The site on this TNase-like domain-containing protein poses a problem of mixed chemistry. Its helices and loops carry glutamates, lysines and arginines among scattered aliphatic side chains, so an antibody has to cover a surface where many groups are already well served by water. Everything below comes from modeled structures, so read each effect on binding as a prediction rather than a measurement.

Target: MYEYNAKLIRIVDGDTLDAMIDIGFDVWVKKRIRLAGINAPESRTRDLEEKKLGLKAKSRLAEVLDEANNEFRIISHGVGKYGRCLGEIFIGDVSVNSQLLEEGIVRKYK

Starting antibody Fv: VH: EVQLVESGGGLVQPGGSLRLSCAASGFDIDDGSMHWVRQAPGKGLEWVASILVGFGKTYYADSVKGRFTISADTSKNTAYLQMNSLRAEDTAVYYCARFYGLKLDYWGQGTLVTVSS VL: DIQMTQSPSSLSASVGDRVTITCRASQRLRNKNGLAWYQQKPGKAPKLLIYSASKLASGVPSRFSGSRSGTDFTLTISSLQPEDFATYYCQQYQFGSPWTFGQGTKVEIK

Predicted complex (target, then binder):
């Protein structure tokens, strides 16, 4: 697994975001990142209770990354056929994936 | 309804061992984290250990490192505290608590551990 | 570990008084709002009052409030009631590290 520096573009959902990933040599690629091991409620659903929880998770992920100036590291677990990166993201030594699960904002992916 | 029930407390000699259990119901311990907090007679609260069950991550207070082990069995929805090399200063009521939604919102009733000759 | 120092250790106050309890972290918190306040009555488990430094827990009367200034955290009871006789604890939570409680503040009603 490879580790990369990244900068947030936007939060898509509580477990999904877009980022510019520094792959070295002044080359940056845009990737959609799915946070491994967790599952956020959907923020774009007709189920009003699920939508409320999904928007809360989305907002919390945005807050966590904003505190780090929207800069983080990603350990990539791979890229899917639609170009979405599955990975774990870090601020310092703290996994954001693990933090969101511990906060109870997201559930464990089963 | 969320419930946490501690068990396994009792009287033990210094140097002995005990295993505490925290049976959880009404939620999945894979979500959030499980904590042990103790209170010696007439004293304040002391955080002891935690486990983020979903990622298998554990943390310990310095006072118990190397002697206590926190664990979980997801099939029984139960957290455990294995306490080895017990000392008189480990005498306390031991609470288990859930961390979820940015808070320790549910606590058990506590189980008393007495370490005495 | 991060030490949490509460003051005062005890206080006596009359019903209707404004009570302020402070809790100081020994160092800057990465999760700057990662602090909770608990009330404990004799023979009972602690009860959550405030989480995330300033958010009121469900079912807790609005006379309780919390605030942060740097590494100093404050619990305020705006108008002390007879049922508020108890011991109060602060507790820091930083993800990825051990947690700690303050030593407690005993509030006695005259």
């Amino acid at each position: 697994m490879y580790e990369y520096n990244a900068k947030l573009i936007r939060i898509v959902d509580g477990d999904t975001l877009d980022a510019m990933i520094d792959i070295g040599f002044d080359v940056w690629v845009k990737k959609r990142i799915r946070l491994a091991g967790i599952n956020a409620p959907e923020s774009r659903t007709r189920d009003l209770e699920e939508k409320k929880l999904g928007l809360k998770a989305k907002s919390r992920l945005a807050e966590v990354l904003d505190e780090a100036n929207n800069e983080f590291r990603i350990i990539s677990h791979g890229v899917g056929k639609y170009g979405r990166c599955l990975g774990e993201i870090f601020i310092g030594d703290v996994s954001v994936n693990s933090q969101l699960l511990e906060e109870g904002i997201v559930r464990k992916y089963k | 309804e969320v419930q946490l029930v501690e068990s396994g407390g009792g009287l033990v000699q210094p140097g002995g061992s005990l295993r505490l259990s925290c049976a959880a119901s009404g939620f999945d311990i894979d979500d959030g984290s499980m904590h042990w907090v103790r209170q010696a007679p007439g004293k304040g609260l002391e955080w002891v250990a935690s486990i983020l069950v979903g990622f298998g991550k554990t943390y310990y207070a310095d006072s118990v490192k190397g002697r206590f082990t926190i664990s979980a069995d997801t099939s029984k929805n139960t957290a455990y505290l294995q306490m080895n090399s017990l000392r008189a200063e480990d005498t306390a009521v031991y609470y288990c608590a859930r961390f979820y939604g940015l808070k320790l919102d549910y606590w058990g009733q506590g189980t008393l551990v007495t370490v005495s000759s | 570990d991060i030490q949490m120092t509460q003051s005062p250790s005890s206080l006596s106050a009359s019903v209707g008084d404004r009570v302020t309890i402070t809790c100081r972290a020994s160092q800057r918190l990465r999760n700057k709002n990662g602090l909770a306040w608990y009330q404990q009555k004799p023979g009972k488990a602690p009860k959550l009052l405030i989480y995330s430094a300033s958010k009121l827990a469900s079912g807790v009367p609005s006379r309780f409030s919390g605030s942060r200034s740097g590494t100093d955290f404050t619990l305020t009871i705006s108008s002390l009631q007879p049922e508020d006789f108890a011991t109060y604890y602060c507790q820091q939570y930083q993800f990825g590290s051990p947690w700690t409680f303050g030593q407690g503040t005993k509030v006695e009603i005259k």

H: and L: mark the antibody's heavy and light chains, and residues without a prefix belong to the target. Numbering is sequential along each chain. The template is the best design so far.

## Trial 1: H:Leu52Ile

In CDR-H2, H:Leu52 rests against the helical residues Ser98, Leu101 and Glu102. The H:Leu52Ile variant is predicted to be a stronger binder than the template, and replaces it. Isoleucine keeps Leu101 and Glu102, while CDR-H3 gains packing from H:Phe99 to Glu103 and from H:Leu102 to Arg60. Branching nearer the backbone may help the neighboring loops settle.

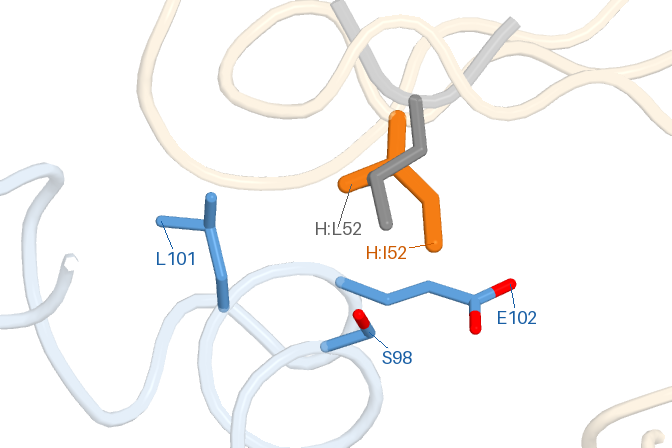
H:Leu52Ile beside Ser98, Leu101 and Glu102, with the old side chain gray, the new one orange and target residues blue. Dashes in these pictures mark polar contacts in a single prediction; the discussion ignores those that don't recur across predictions.

## Trial 2: H:Ile52Phe/H:Lys57Val

H:Ile52 touches Leu101 and Glu102, and H:Lys57 hydrogen-bonds to Ser98. As a variant of the template, this pair is predicted to be a far weaker binder. No reliable pose emerges. The ring may be too bulky, and valine's side chain cannot hydrogen-bond, but either substitution could be responsible.

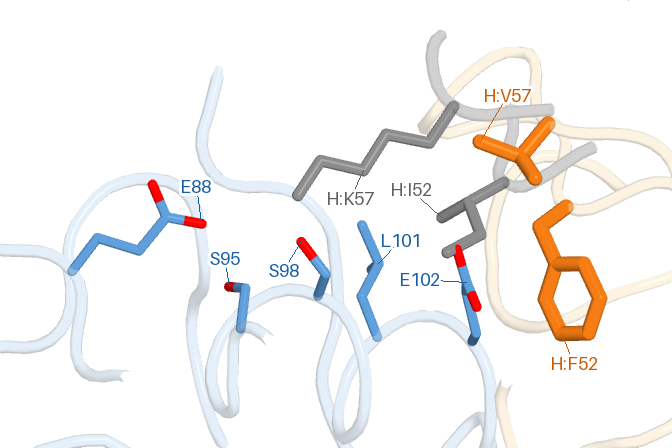
H:Ile52Phe/H:Lys57Val with Ser98, Leu101 and Glu102.

## Trial 3: H:Gly54Leu/H:Phe55Glu

The H:Gly54 backbone hydrogen-bonds to Lys108, while H:Phe55 lies across Gly37, Ile38, Ser98, Leu101 and Lys108. When both substitutions are introduced, the modeled complex is much weaker. Its geometry is uncertain. The loop may need glycine's flexibility, or a carboxylate may be costly beside Ile38 and Leu101.

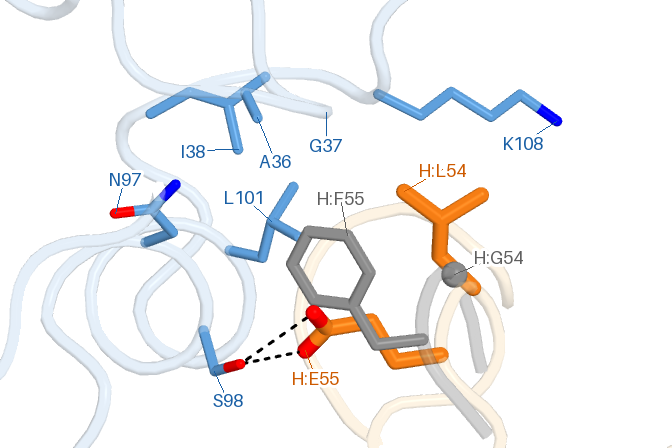
H:Gly54Leu/H:Phe55Glu with Ile38, Ser98, Leu101 and Lys108.

## Trial 4: H:Asp31Pro/H:Gly32Tyr

In CDR-H1, H:Asp31 forms a salt bridge with Arg107 and bonds to the Lys108 backbone, and H:Gly32 pairs backbone to backbone with Leu101. Computed scoring places this variant far below the template. The antibody cannot be placed with confidence. Proline removes the charge, and both substitutions probably restrict the loop's shape.

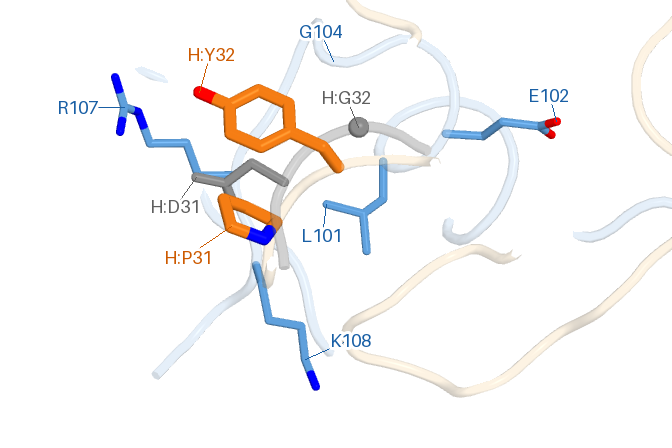
H:Asp31Pro/H:Gly32Tyr laid onto the earlier pose, near Leu101, Arg107 and Lys108.

## Trial 5: H:Asp30Trp/H:Ser33Ala

H:Asp30 pairs with Lys110, while H:Ser33 sits against Glu102 and hydrogen-bonds to its backbone. There is reason to expect that these substitutions make binding much weaker. No dependable structure results, though removing two polar anchors at once is a plausible cause.

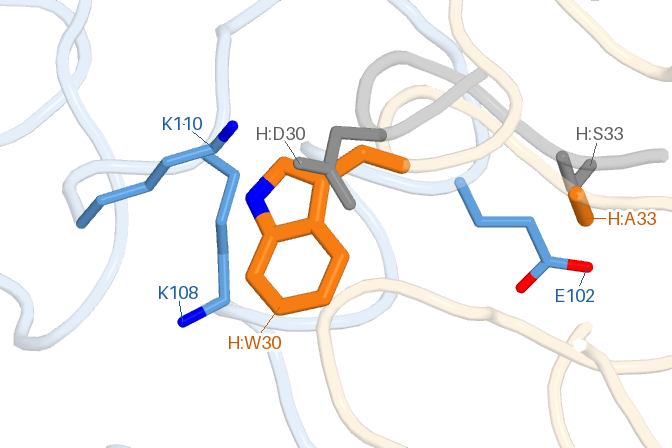
H:Asp30Trp/H:Ser33Ala with Glu102, Lys108 and Lys110.

## Trial 6: L:Arg30His

L:Arg30, in CDR-L1, only grazes Glu67 and Ile91. The histidine variant is essentially no different from the template in predicted binding, and is not kept. Histidine brushes the same residues, suggesting that this edge position contributes little.

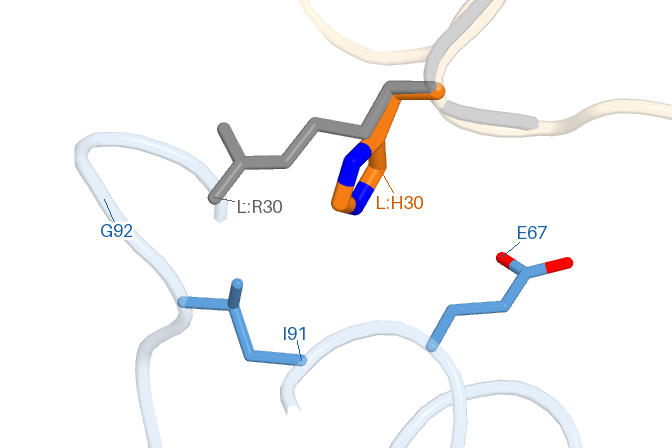
L:Arg30His near Glu67, Ile91 and Gly92.

## Trial 7: H:Gly101Tyr/L:Arg30Pro

H:Gly101, in CDR-H3, makes a main-chain hydrogen bond with Glu103, and L:Arg30 skims Glu67 and Ile91. This variant is predicted to be about as effective a binder as the template, which stays. Tyrosine keeps the bond and adds packing against Leu53, Gly104 and Ile105, while proline grazes Glu67. There seems to be room at H:101, although the added contact brings no net gain in this pair.

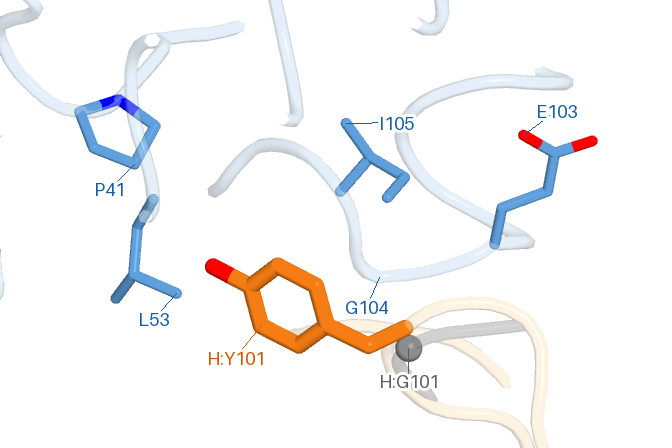
H:Gly101Tyr with Leu53, Glu103, Gly104 and Ile105.

## Trial 8: H:Phe55Asn/H:Lys57Glu

H:Phe55 covers the patch around Gly37, Ile38 and Leu101, and H:Lys57 bonds to Ser98. When this pair is introduced, the predicted complex is tighter, and it becomes the template.

Both new side chains hydrogen-bond to Ser98, and asparagine still touches Leu101. In CDR-H1, H:Ser33 gains a main-chain bond with Glu102, while H:Asp31 and H:Gly32 lose their bonds to the target backbone. Polar pairing around Ser98 may be worth more than broad aromatic coverage, but neither substitution can be credited alone.

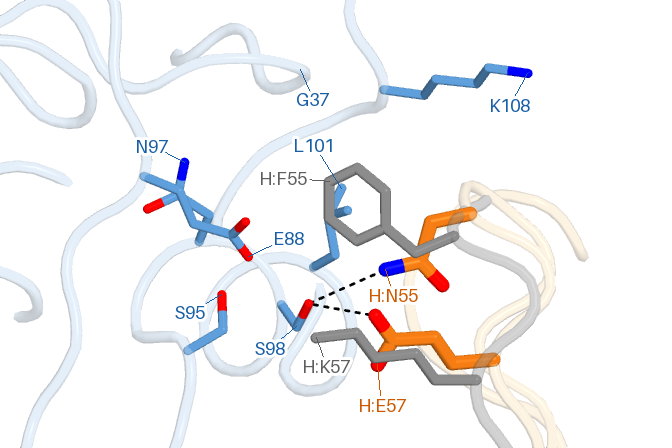
H:Phe55Asn/H:Lys57Glu with Gly37, Ser98 and Leu101.

## Trial 9: H:Asn55Phe/H:Gly101Glu

H:Asn55 engages Ser98 and Leu101, and H:Gly101 holds the Glu103 backbone. Scoring of the modeled variant puts it far below the template. Phenylalanine regains its old patch but gives up the Ser98 hydrogen bond, and glutamate keeps the backbone bond without finding a salt bridge. The lost bond or the unpaired charge could be the cost.

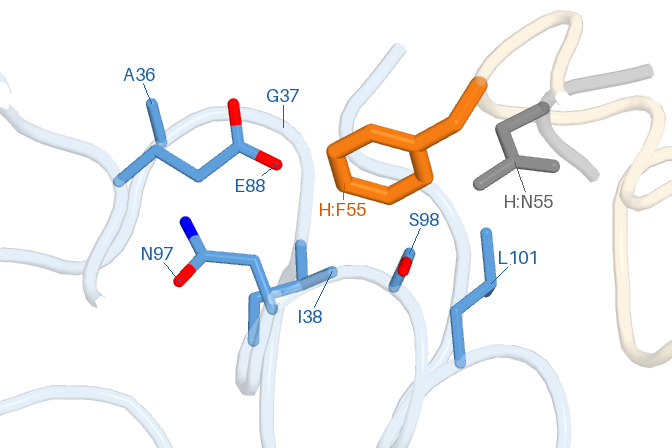
H:Asn55Phe with Gly37, Ile38, Ser98 and Leu101.

## Trial 10: H:Leu102Trp

H:Leu102 lies against Arg60 and Glu103 and bonds to the latter's backbone. Tryptophan here is expected to make binding much weaker. It reaches Lys56 and Ile105 as well, but the pose shifts: H:Ser33 loses its bonds to Glu102, and H:Phe99 comes off Glu103. The large ring apparently fits only at the expense of central contacts.

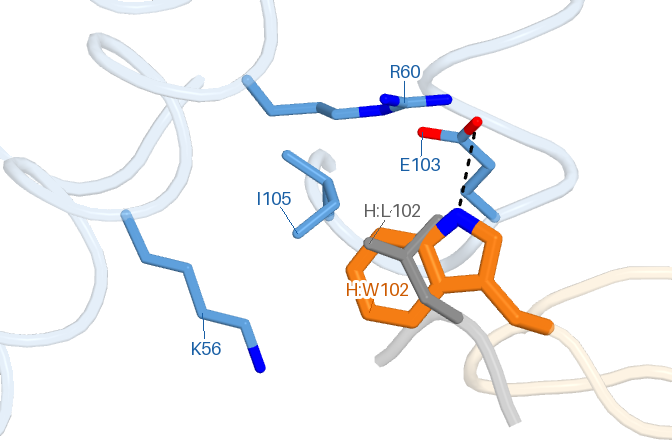
H:Leu102Trp with Lys56, Arg60, Glu103 and Ile105.

## Trial 11: H:Ser33Gln/L:Phe95Leu

H:Ser33 grips the Glu102 backbone, and L:Phe95, in CDR-L3, covers Val94, Ser98, Gln99 and Glu102. This variant is predicted to be a far weaker binder than the template. Modeling settles on no trustworthy arrangement. Glutamine may be too long for serine's place, and leucine may cover less of the helix.

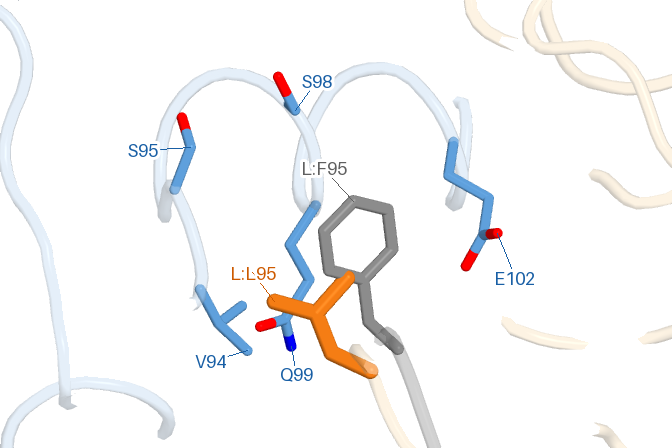
L:Phe95Leu laid onto the earlier pose, near Val94, Ser98, Gln99 and Glu102.

## Trial 12: H:Leu102Lys

The template's H:Leu102 contacts Arg60 and Glu103. With lysine there, the design is predicted to be an about equally effective binder, so leucine stays. Lysine preserves the packing and backbone bond and adds Ile105, but brings its charge near Arg60. Its methylene chain probably stands in for leucine.

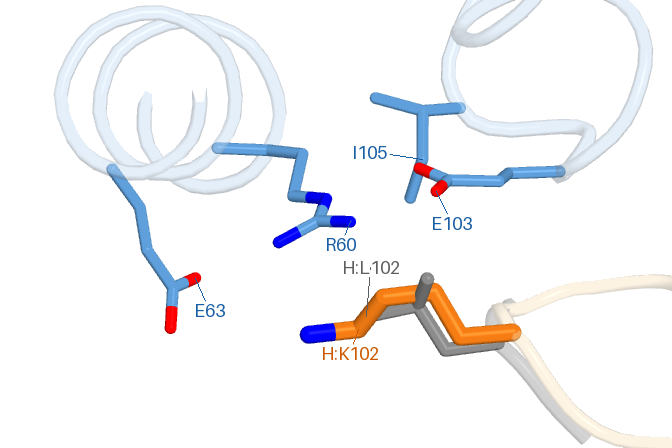
H:Leu102Lys with Arg60, Glu63, Glu103 and Ile105.

## Trial 13: H:Ile52Leu/H:Tyr100Met

H:Ile52 now contacts Ser98, Leu101 and Glu102, and H:Tyr100 rests on Gly104. When these substitutions are introduced, the computed complex is much weaker, with no well-defined pose. The reversion undoes the change favored in trial 1, and methionine may cover glycine less well than a flat ring does. Their shares cannot be separated.

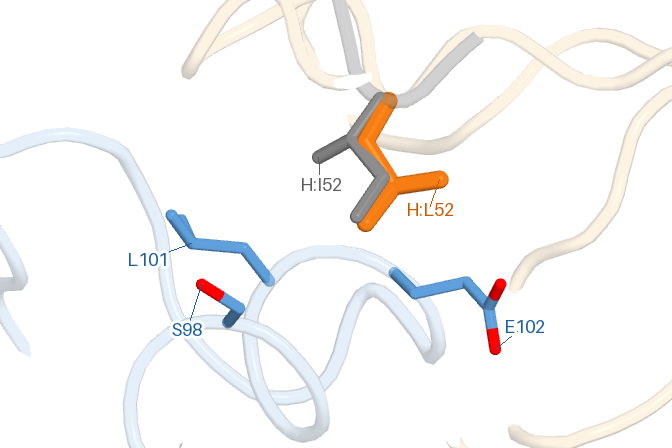
H:Ile52Leu laid onto the earlier pose, near Ser98, Leu101 and Glu102.

## Trial 14: H:Leu102Arg

Arginine replaces the leucine lying against Arg60 and Glu103. Computed scoring places it about level with the template, and it is not adopted. It retains those contacts, reaches Ile105 and forms a salt bridge with Glu63. Repulsion from nearby Arg60 may offset that bridge.

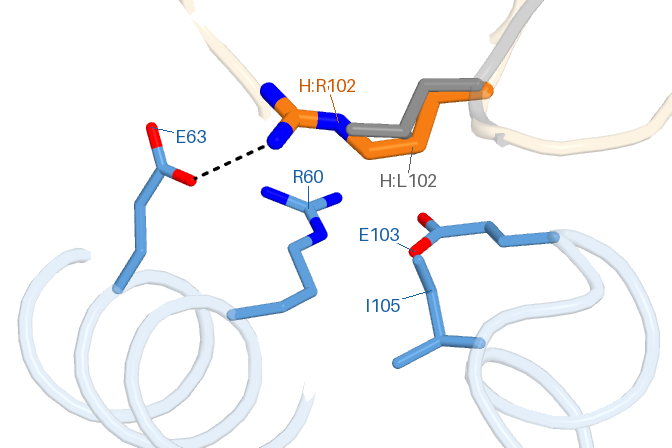
H:Leu102Arg with Arg60, Glu63, Glu103 and Ile105.

## Trial 15: H:Val53Ala/H:Gly101Glu

H:Val53 has no lasting contact with the target, and H:Gly101 offers only its backbone bond to Glu103. There is reason to expect that this pair makes binding stronger, and it becomes the template.

Glutamate keeps that bond and forms a salt bridge with Lys56, H:Leu102 picks up Ile105, and alanine makes no steady contact. The bridge is an attractive explanation, but the same glutamate lacks it in trial 9. Context seems to matter, and alanine may contribute indirectly.

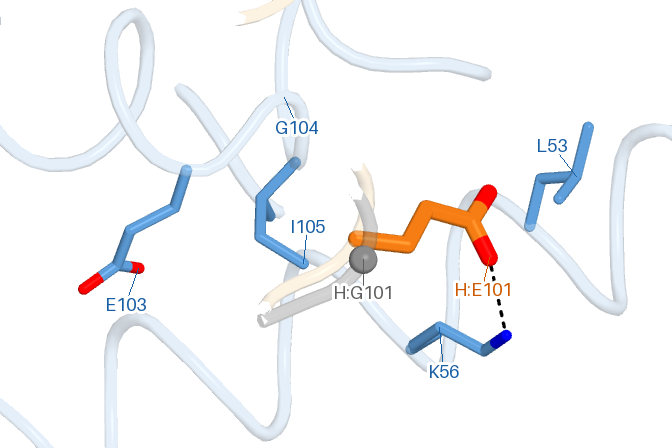
H:Gly101Glu with Lys56, Glu103 and Ile105.

## Trial 16: H:His35Asn/L:Asn31Ser

H:His35 lightly touches Glu102, and L:Asn31 skims Arg60, Glu67 and Glu103. This variant is predicted to be a weaker binder than the template. Both new residues remain marginal contacts, and L:Trp99 gains packing against Glu102. However, H:Ser33 trades its bonds to the Glu102 backbone for one to the side chain, possibly a less secure hold.

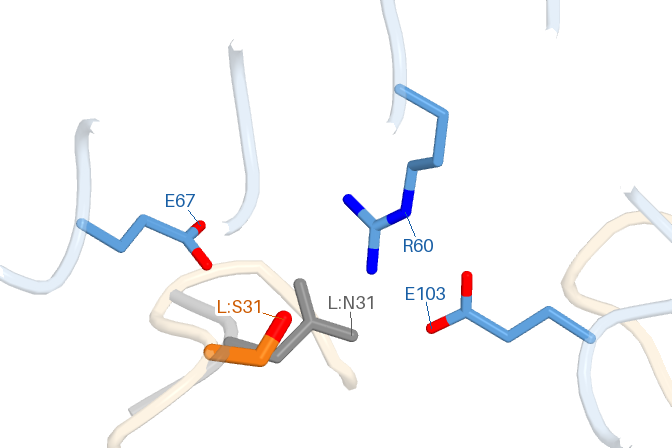
L:Asn31Ser near Arg60, Glu67 and Glu103.

## Trial 17: H:Asp30Gly/L:Arg30Ser

H:Asp30 now forms a salt bridge with Lys108, while L:Arg30 brushes Glu67, Ile91 and Val94. As a variant of the template, this is a weaker binder by prediction. Glycine loses hold of the target, and serine just reaches Glu67. Since other substitutions at L:30 appear tolerated, the missing bridge is the likelier cause.

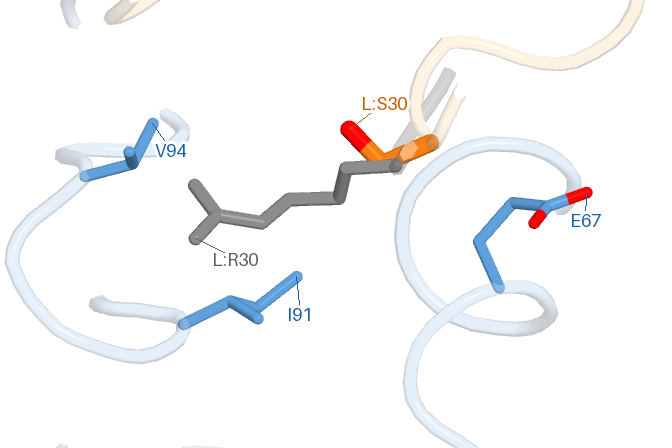
L:Arg30Ser near Glu67, Ile91 and Val94.

## Trial 18: H:Asp31Trp/H:Phe99Ile

H:Asp31 pairs with Arg107, and H:Phe99 presses against Glu102 and Glu103. When both are replaced, the modeled complex is much weaker. Tryptophan spreads over Pro41, Ile105, Val106 and Arg107, but isoleucine hardly reaches the glutamates. Both CDR-H1 salt bridges disappear, as does the backbone bond from H:Leu102 to Glu103. The new packing probably cannot repay those losses.

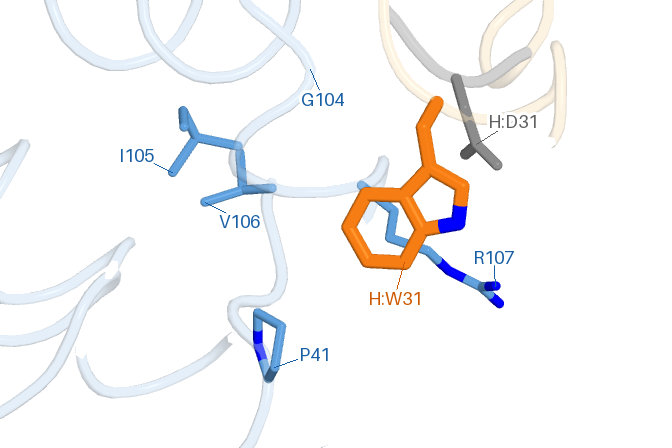
H:Asp31Trp with Pro41, Ile105, Val106 and Arg107.

## What the predictions favor

The best design is that of trial 15, which carries H:Leu52Ile/H:Val53Ala/H:Phe55Asn/H:Lys57Glu/H:Gly101Glu. It is predicted to bind far better than the start, with a confidently modeled interface.

Final sequence: VH: EVQLVESGGGLVQPGGSLRLSCAASGFDIDDGSMHWVRQAPGKGLEWVASIIAGNGETYYADSVKGRFTISADTSKNTAYLQMNSLRAEDTAVYYCARFYELKLDYWGQGTLVTVSS VL: DIQMTQSPSSLSASVGDRVTITCRASQRLRNKNGLAWYQQKPGKAPKLLIYSASKLASGVPSRFSGSRSGTDFTLTISSLQPEDFATYYCQQYQFGSPWTFGQGTKVEIK

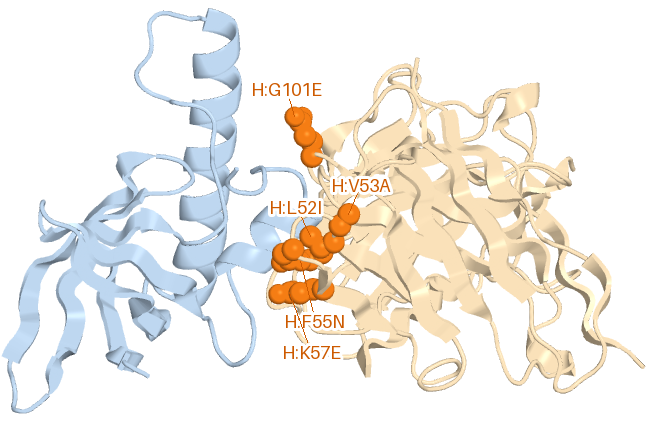
The whole final complex, with the target pale blue, the antibody pale orange and side chains that differ from the start as orange spheres.

The predictions favor a binder centered on the helical stretch from Ser98 to Glu103. A small H:Ser33 and the main chain at H:101 and H:102 hydrogen-bond to its backbone. Around them, branched H:Ile52 and the rings of H:Phe99, H:Tyr100 and L:Phe95 supply packing, while polar H:Asn55 and H:Glu57 meet Ser98.

At the rim, the favored design sets acidic side chains against basic ones: H:Asp30 with Lys108, H:Asp31 with Arg107, and H:Glu101 (introduced alongside H:Ala53) with Lys56. H:102 accepts leucine, lysine or arginine, and L:30 appears permissive.

The models argue against tryptophan at H:102, and against combinations that strip the CDR-H1 aspartates, replace the central aromatics or enlarge H:Gly32, H:Ser33 or H:Gly54. Most of that evidence comes from paired substitutions, but it suggests preserving the backbone hydrogen bonds and salt bridges before adding contact area.